The target is adenosylcobinamide kinase from Eubacteriales, with the sequence: MKFVTGGAWQGKKRWVLSAMEGIQSFADGRDSSYEEAESRQAVLAFHEYILRMVQEGREEDEIIGFTAGIIEKNPDVVIIMDEIGYGIVPQDAQERRYREAAGRTGQFLAARAEEVYRVVAGIGQRIK

The starting binder is an antibody Fv, with the sequence: VH: EVQLVQSGAEVKKPGSSVKVSCKASGGTFSNYAYSWVRQAPGQGLEWMGVIVASDGGTDYAQKFQGRVTITADESTSTAYMELSSLRSEDTAVYYCARDGSLFDELSLHYWGQGTLVTVSS VL: NFMLTQPHSVSESPGKTVTISCTRSSGSIGNLIIQWYQQRPGSAPTTVIYRYSNRPSGVPDRFSGSIDSSSNSASLTISGLKTEDEADYYCQSLDSLLDELVFGGGTKLTVL

The two are predicted to dock like this:
């Protein structure tokens, strides 16, 4: 699988579409089901799936299990995720749990990915 | 406390441009994205576009693509929206809005007071 | 590409409960992230619900949000209606195909 990360609104989707051929189907953590994430060629905004699962009360191991299941079902998936939140110290336990879960999941994805890209201002750089 | 303070009302002629400012305070300007939303008299809310203050990344609603330019100046903590080729149907109140936090990325949590732009001959 | 459809107006008496619907024109609403805004006459909008059911600080718990997959709609429910609740209400989400924020057409709530 391939992992594409970078800050919010850095043009990750546009970069993936220009740099990678044959991606015609997307799941999006902002509006798609968990089942769609398991069957689409690319998964946008994966951090939003993580947030959804945190808000549902799922533990980090369950979130990693879901993530691993996607990769198992679709080894060629492209997962696109924001780098979660720097500069503001979370004051809410729920925000802290989300930041930790997103960080752990991002590390898991980077370790499992064959290729890792970071997108800054629409420019992708391979870092693995 | 977060505040978004917009520039004053403007009267413009058809075919001209308008540039509305939105000065942010009560947080680190470059940590957030700033959206522009307009509302014609008696009508609903219409999203125009967004800028990420840290790097100038933008995204525009298809309806306004080619006429709207959204910019930001970190040194003054100010976002700008410029709308060109104005028509009478562009008469509206223009709002800037900021997201809230990691959990609010899609939510327009803080709003400016609005700027009335009137396009008439 | 999709639309969020709201009733044009709703009305109810003080102390009662009202529900405002937001229906997705195409695709499932079930995982759609829905925000709700209140706009009083002459004022900027304010957020009353974000991410389907969360209330910002300062919003009373008589405001609640929900999703109904069977009707493919989101709902804003206001209980214990007060005259100050008279406003326009907008639902909002994301069109992920266009990367655009989408508002519903708005609902005028009258408290009689």
């Amino acid at each position: 699988m391939k992992f594409v990360t970078g800050g919010a609104w850095q043009g990750k989707k546009r970069w993936v579409l220009s740099a990678m051929e044959g991606i015609q189907s997307f799941a999006d953590g902002r509006d798609s089901s968990y089942e769609e994430a398991e069957s689409r060629q690319a998964v946008l905004a994966f951090h939003e799936y993580i947030l959804r699962m945190v808000q549902e009360g799922r533990e980090e191991d369950e979130i990693i299990g879901f993530t691993a299941g996607i990769i198992e079902k679709n080894p060629d998936v492209v997962i696109i995720m924001d780098e979660i939140g720097y500069g503001i110290v979370p004051q809410d336990a729920q925000e802290r749990r989300y930041r930790e879960a997103a960080g752990r999941t991002g590390q898991f994805l980077a370790a499992r990915a064959e290729e890792v890209y970071r997108v800054v201002a629409g420019i992708g750089q391979r870092i693995k | 406390e977060v505040q978004l303070v917009q520039s004053g009302a403007e009267v413009k002629k058809p075919g001209s441009s308008v540039k509305v400012s939105c000065k942010a305070s009560g947080g680190t300007f470059s940590n957030y994205a700033y959206s522009w939303v307009r509302q014609a008299p008696g009508q609903g809310l219409e999203w125009m576009g967004v800028i990420v203050a840290s790097d100038g990344g933008t995204d525009y609603a298809q309806k306004f693509q080619g006429r709207v330019t959204i910019t930001a100046d970190e040194s003054t903590s100010t976002a700008y929206m410029e709308l060109s080729s104005l028509r009478s149907e562009d008469t509206a109140v223009y709002y800037c809005a900021r997201d809230g936090s990691l959990f609010d990325e899609l939510s327009l949590h803080y709003w400016g007071q609005g700027t009335l732009v009137t396009v008439s001959s | 590409n999709f639309m969020l459809t709201q009733p044009h107006s709703v009305s109810e008496s003080p102390g009662k409960t009202v529900t405002i619907s937001c229906t997705r024109s195409s695709g499932s609403i079930g995982n759609l992230i829905i925000q709700w805004y209140q706009q009083r006459p002459g004022s900027a909008p304010t957020t009353v619900i974000y991410r389907y059911s969360n209330r910002p600080s300062g919003v009373p718990d008589r405001f609640s949000g929900s999703i109904d997959s069977s009707s493919n709609s989101a709902s804003l429910t206001i209980s214990g209606l007060k005259t100050e609740d008279e406003a326009d209400y907008y639902c909002q989400s994301l069109d992920s195909l266009l990367d655009e924020l989408v508002f519903g057409g708005g609902t005028k709530l009258t408290v009689l």

The site spans target loops at Gly7–Gln10, Arg30–Ser33 and Ile84–Pro90 and parts of nearby helices, and it mixes charged, polar and hydrophobic groups. Binder residues carry the label VH or VL and are numbered sequentially along each chain; unlabelled residues belong to the target. Every structure and binding outcome described here comes from computation rather than experiment. Each variant is built on, and compared with, the best design so far, called the incumbent. The first incumbent is the starting Fv, which has no reliably modelled position on the target.

With VH G57R, predicted binding drops. The replacement puts a long, positive side chain on a flexible CDR-H2 glycine. Neither design docks convincingly, so contacts cannot explain the drop, and the starting Fv remains the incumbent.

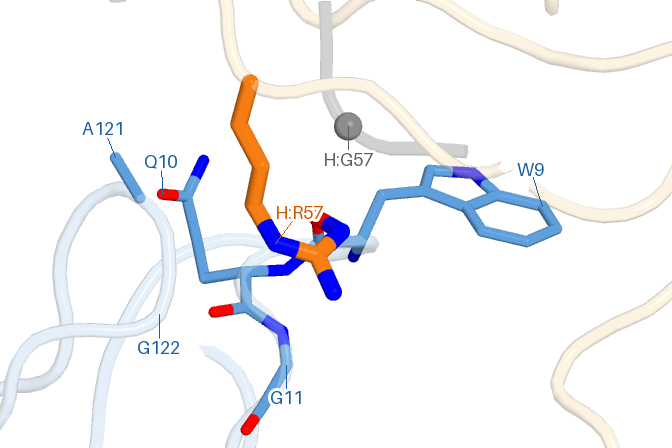
VH G57R is shown with target Trp9, Gln10 and Ala121, with the old side chain in gray, the new one in orange and target residues in blue. Each close-up shows one of several predicted models, with close polar atoms joined by dashes; some don't hold up in repeat predictions, and the text doesn't count them.

For VL L97I, computation gives essentially unaltered binding. This CDR-L3 replacement keeps size and hydrophobicity while moving the branch point of the side chain. The pose remains uncertain, and VL Leu97 is retained.

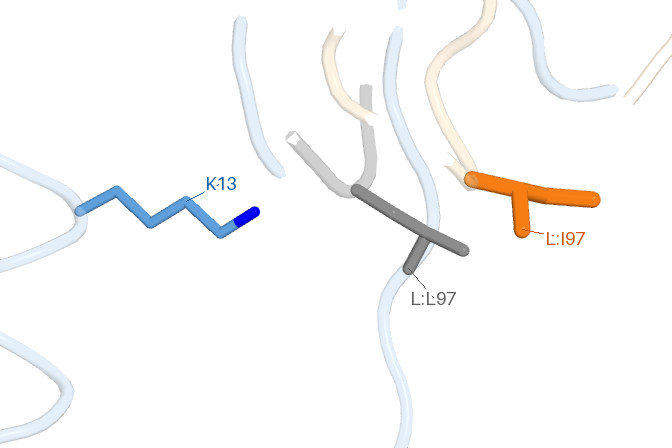
VL L97I is shown with target Lys13.

Introducing VL R51F lowers predicted affinity. An aromatic ring takes the place of a positive charge in CDR-L2, but without a dependable pose for either design the loss cannot be traced to a contact. VL Arg51 stays.

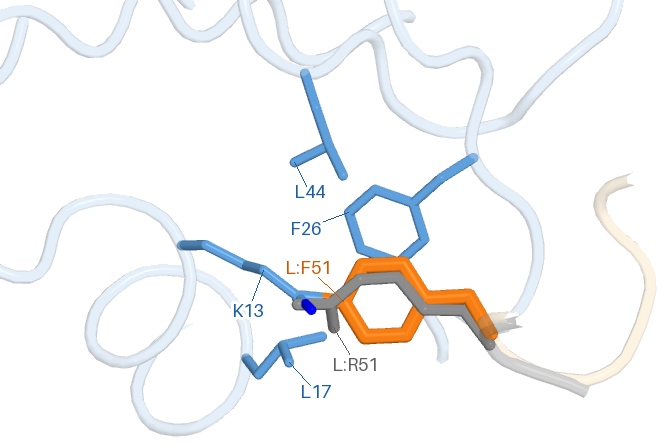
VL R51F is shown in an overlay with target Lys13, Leu17, Phe26 and Leu44.

After VH F103E, modelled binding deteriorates. CDR-H3 exchanges a hydrophobic ring for a carboxylate. The complex is again unresolved, leaving the cause open, and the replacement is set aside.

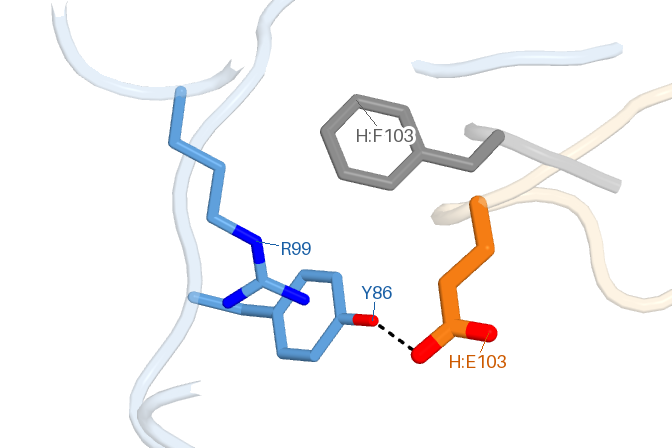
VH F103E is shown in an overlay with target Tyr86 and Arg99.

Once VH L102Y and VH F103Y are made, the binder is expected to grip the target more tightly than the incumbent does. A defined pose emerges, with CDR-H3 resting VH Tyr102 against Ile88 while VH Tyr103 grazes Glu95. Tyrosine combines a packing surface with a polar hydroxyl, which plausibly suits this mixed patch, although neither replacement can be credited separately. Both are carried forward.

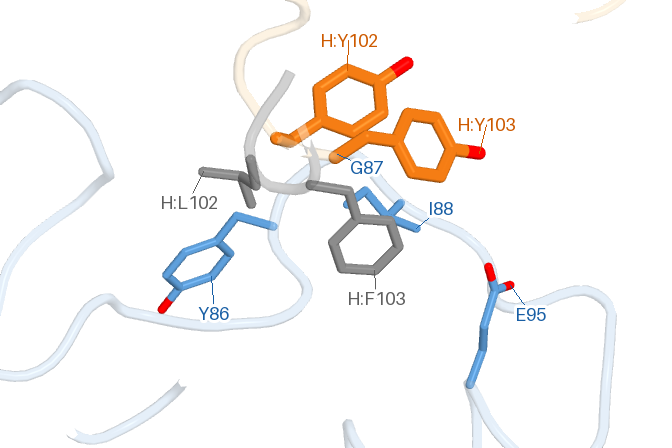
VH L102Y and VH F103Y are shown in an overlay with target Tyr86, Gly87, Ile88 and Glu95.

Variant VH V52N gives a predicted loss of affinity. In CDR-H2, VH Val52 lies against Trp9, whereas the asparagine hydrogen-bonds to the backbone of Ala8. Elsewhere, VH Asp55 gains contact with Gln10 and VL Arg24 loses its salt bridge to Asp31. In this setting the new contacts apparently fail to repay the lost packing and ion pair, and the incumbent stands.

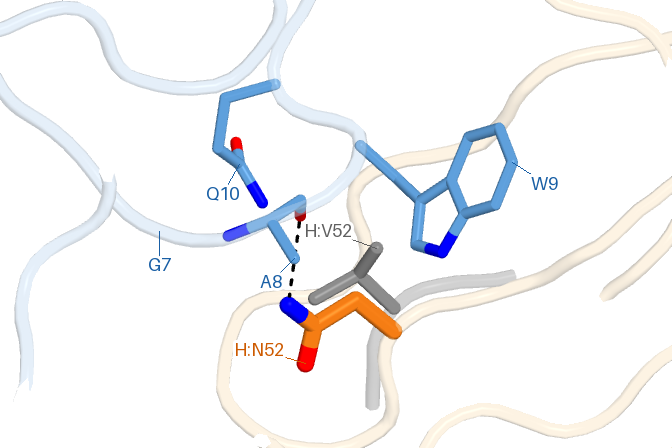
VH V52N is shown in an overlay with target Gly7, Ala8, Trp9 and Gln10.

With VL L32G, predicted binding drops sharply. VL Leu32 in CDR-L1 only brushes Arg30 and Asp31, yet the glycine variant cannot be placed reliably. Such light contact hardly explains so large an effect; glycine may instead loosen the loop. The leucine is kept.

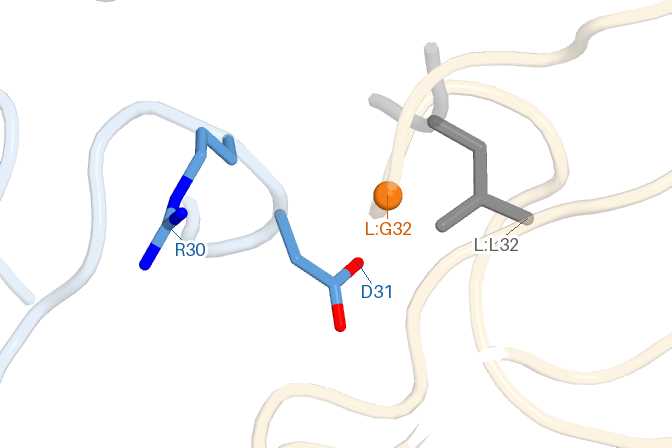
VL L32G is shown in an overlay with target Arg30 and Asp31.

For VL L94F, computation gives much tighter binding. VL Leu94 in CDR-L3 contacts Arg30, and the phenylalanine keeps that contact while also reaching Trp9. Its broad, flat ring probably suits both the indole of tryptophan and the planar end of arginine, linking two target loops through one side chain. This variant becomes the incumbent.

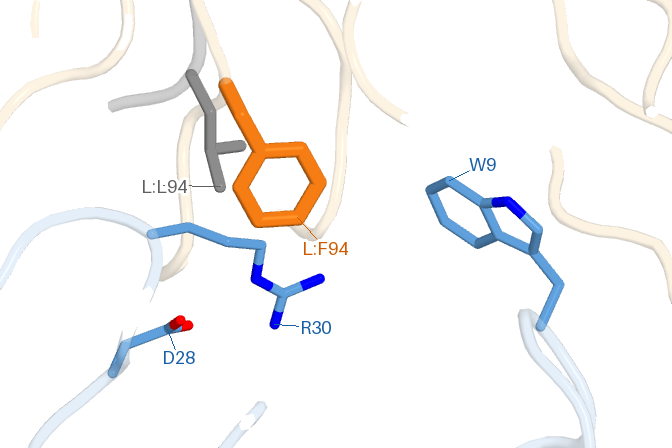
VL L94F is shown with target Trp9, Asp28 and Arg30.

Introducing VH D59S with VL N31S greatly lowers predicted affinity. In the incumbent, VH Asp59 of CDR-H2 sits against Trp9, while VL Asn31 of CDR-L1 contacts Asp31, Ser32 and Arg52, hydrogen-bonding to the last. The variant has no dependable pose and is dropped. Serine may be too short to maintain these contacts, but the share of each replacement is unknown.

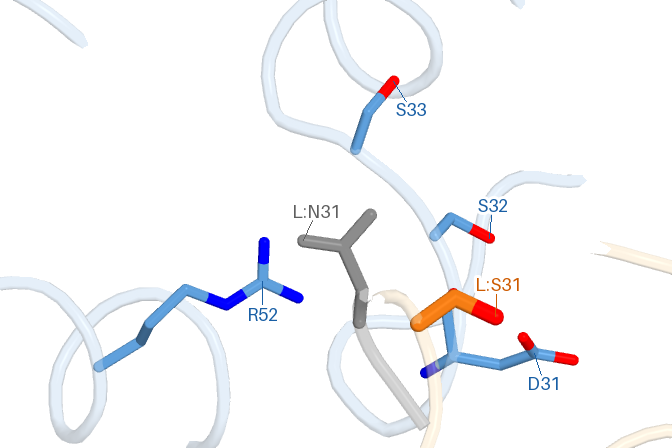
VL N31S is shown in an overlay with target Asp31, Ser32, Ser33 and Arg52.

After VL I33D, modelled binding deteriorates severely. VL Ile33 in CDR-L1 packs against Arg30, and with aspartate the complex becomes uncertain. Although a carboxylate could in principle pair with arginine, the result suggests that nonpolar packing matters more here, and nearby Glu48 may also repel the added charge. The isoleucine stays.

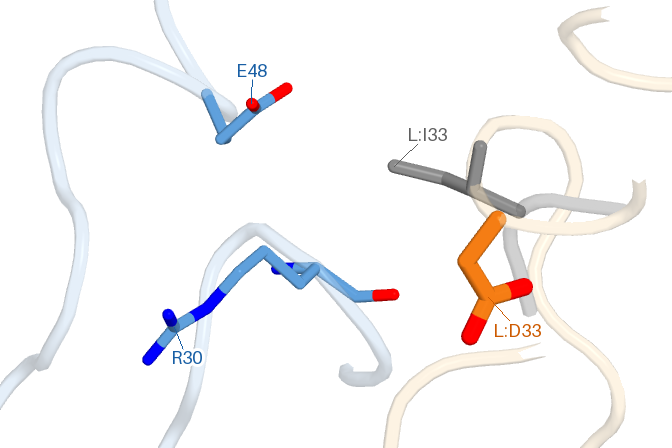
VL I33D is shown in an overlay with target Arg30 and Glu48.

Once VH N31L is made, the binder is expected to hold the target far more loosely than the incumbent does. VH Asn31 in CDR-H1 rests on Ile88, but leucine finds no consistent partner despite being more hydrophobic. Three light-chain contacts also disappear: VL Arg24 with Asp31, VL Phe94 with Trp9, and the backbone hydrogen bond from VL Ser96 to Lys13. VL Ser96 bonds to Asp31 instead, and VL Asp95 comes close to that same negative charge. The whole Fv appears to shift, and the replacement is not kept.

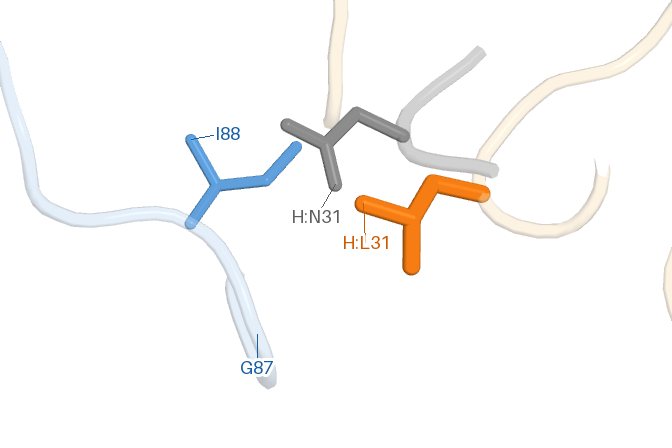
VH N31L is shown with target Gly87 and Ile88.

The variant combining VH L106V and VL I33E gives a large predicted loss of affinity. VH Leu106 in CDR-H3 and VL Ile33 both lie against Arg30, and replacing them leaves no trustworthy pose. The result agrees with VL position 33 tolerating acids poorly, but this pair cannot separate the two effects. The incumbent is unchanged.

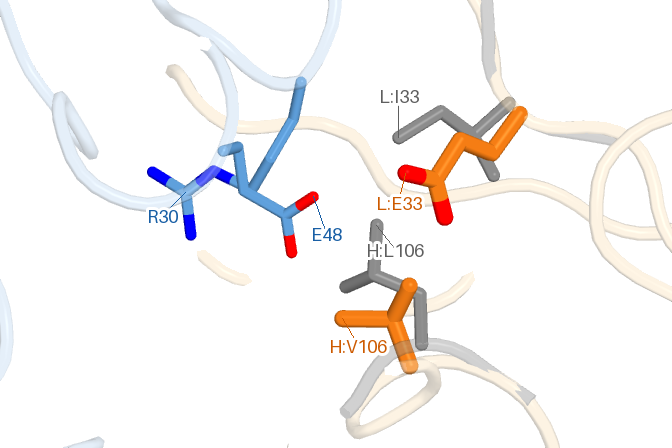
VL I33E and VH L106V are shown in an overlay with target Arg30 and Glu48.

With VH L106V alone, predicted binding drops steeply. Valine still contacts Arg30, but VL Phe94 leaves Trp9 and VL Arg24 loses its salt bridge to Asp31. VL Ser96 gains hydrogen bonds to Asp31, while VL Asp95 approaches its like charge. The shorter, beta-branched side chain may reach Arg30 only by reseating the Fv. VH Leu106 is retained, and the preceding loss need not have depended on the glutamate.

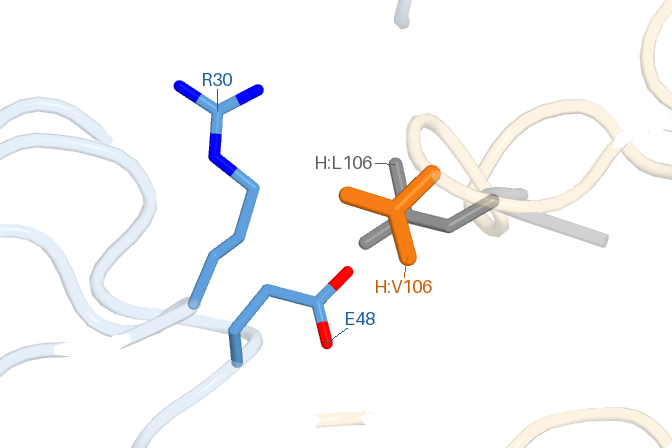
VH L106V is shown with target Arg30 and Glu48.

For VH V52N, made on the present incumbent, computation gives tighter binding. As before, packing against Trp9 is traded for a hydrogen bond to the Ala8 backbone. This time VH Thr58 gains a backbone-to-backbone hydrogen bond with Trp9, and the VL Arg24 salt bridge survives. The only sequence difference from the earlier attempt is VL Phe94, whose contact with Trp9 may make the valine dispensable. The replacement is carried forward.

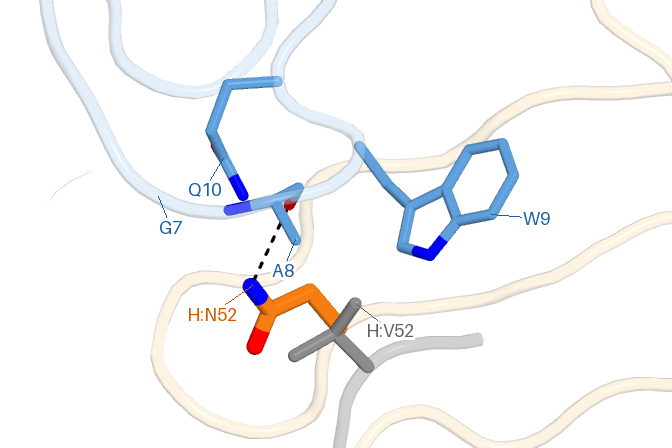
VH V52N is shown with target Gly7, Ala8, Trp9 and Gln10.

Introducing VH Y103R with VL N31D lowers predicted affinity by a wide margin. In the incumbent, VH Tyr103 lies against Pro90, Glu95 and Tyr98, and VL Asn31 contacts Asp31 and Ser32 while hydrogen-bonding to Arg52. The variant does not dock reliably and is rejected. Arginine may forfeit ring packing, and aspartate may be repelled by Asp31, but neither effect is isolated.

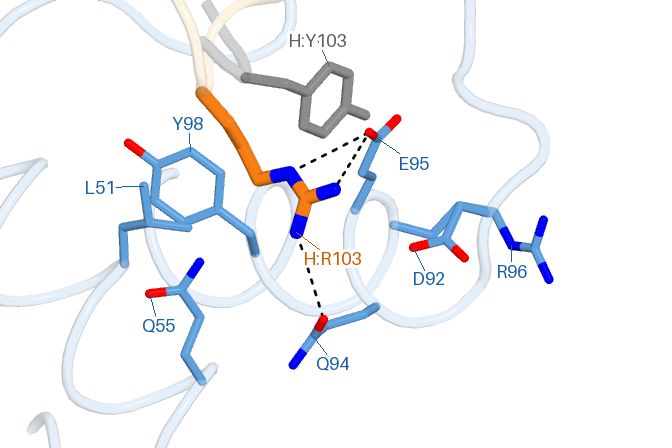
VH Y103R is shown with target Leu51, Gln55, Glu95 and Tyr98.

The best design overall carries VH V52N, VH L102Y, VH F103Y and VL L94F. It has a confidently modelled interface and is predicted to bind far better than the starting Fv.

Its sequence is: VH: EVQLVQSGAEVKKPGSSVKVSCKASGGTFSNYAYSWVRQAPGQGLEWMGVINASDGGTDYAQKFQGRVTITADESTSTAYMELSSLRSEDTAVYYCARDGSYYDELSLHYWGQGTLVTVSS VL: NFMLTQPHSVSESPGKTVTISCTRSSGSIGNLIIQWYQQRPGSAPTTVIYRYSNRPSGVPDRFSGSIDSSSNSASLTISGLKTEDEADYYCQSFDSLLDELVFGGGTKLTVL

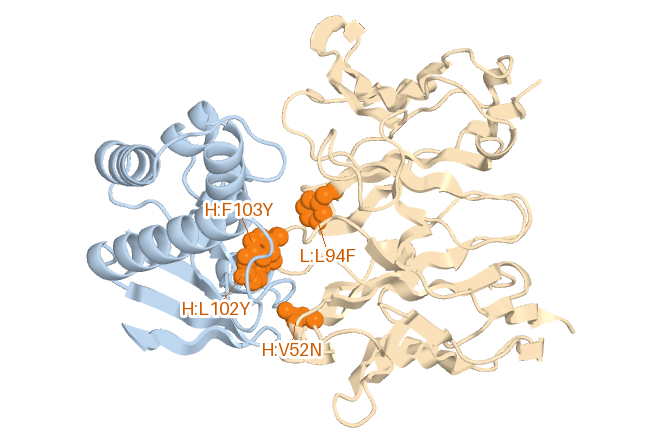
The whole final complex is shown with the target in pale blue, the binder in pale orange and the side chains that differ from the start as orange spheres.

For this target, the predictions favor hydrophobic packing around Arg30 from VH Leu106, VL Ile33 and an aromatic VL Phe94 that also reaches Trp9. They favor a tyrosine pair in CDR-H3, with VH Tyr102 against Ile84, Gly85 and Ile88, and VH Tyr103 against Pro90, Glu95 and Tyr98. Neutral amides suit the hydrogen-bonding positions: VH Asn31 at the Gly87 backbone, VL Asn31 at Arg52 and, provided VL Phe94 is present, VH Asn52 at the Ala8 backbone. Salt bridges complete the modelled interface, pairing VL Arg24 with Asp31, VL Arg51 with Glu48, VL Asp99 with Lys13 and VH Asp59 with Arg14.

The predictions disfavor aspartate at VL 33, glycine at VL 32, valine at VH 106 and leucine at VH 31. With less structural support, they also disfavor arginine at VH 57, phenylalanine at VL 51 and a charge in place of the ring at VH 103.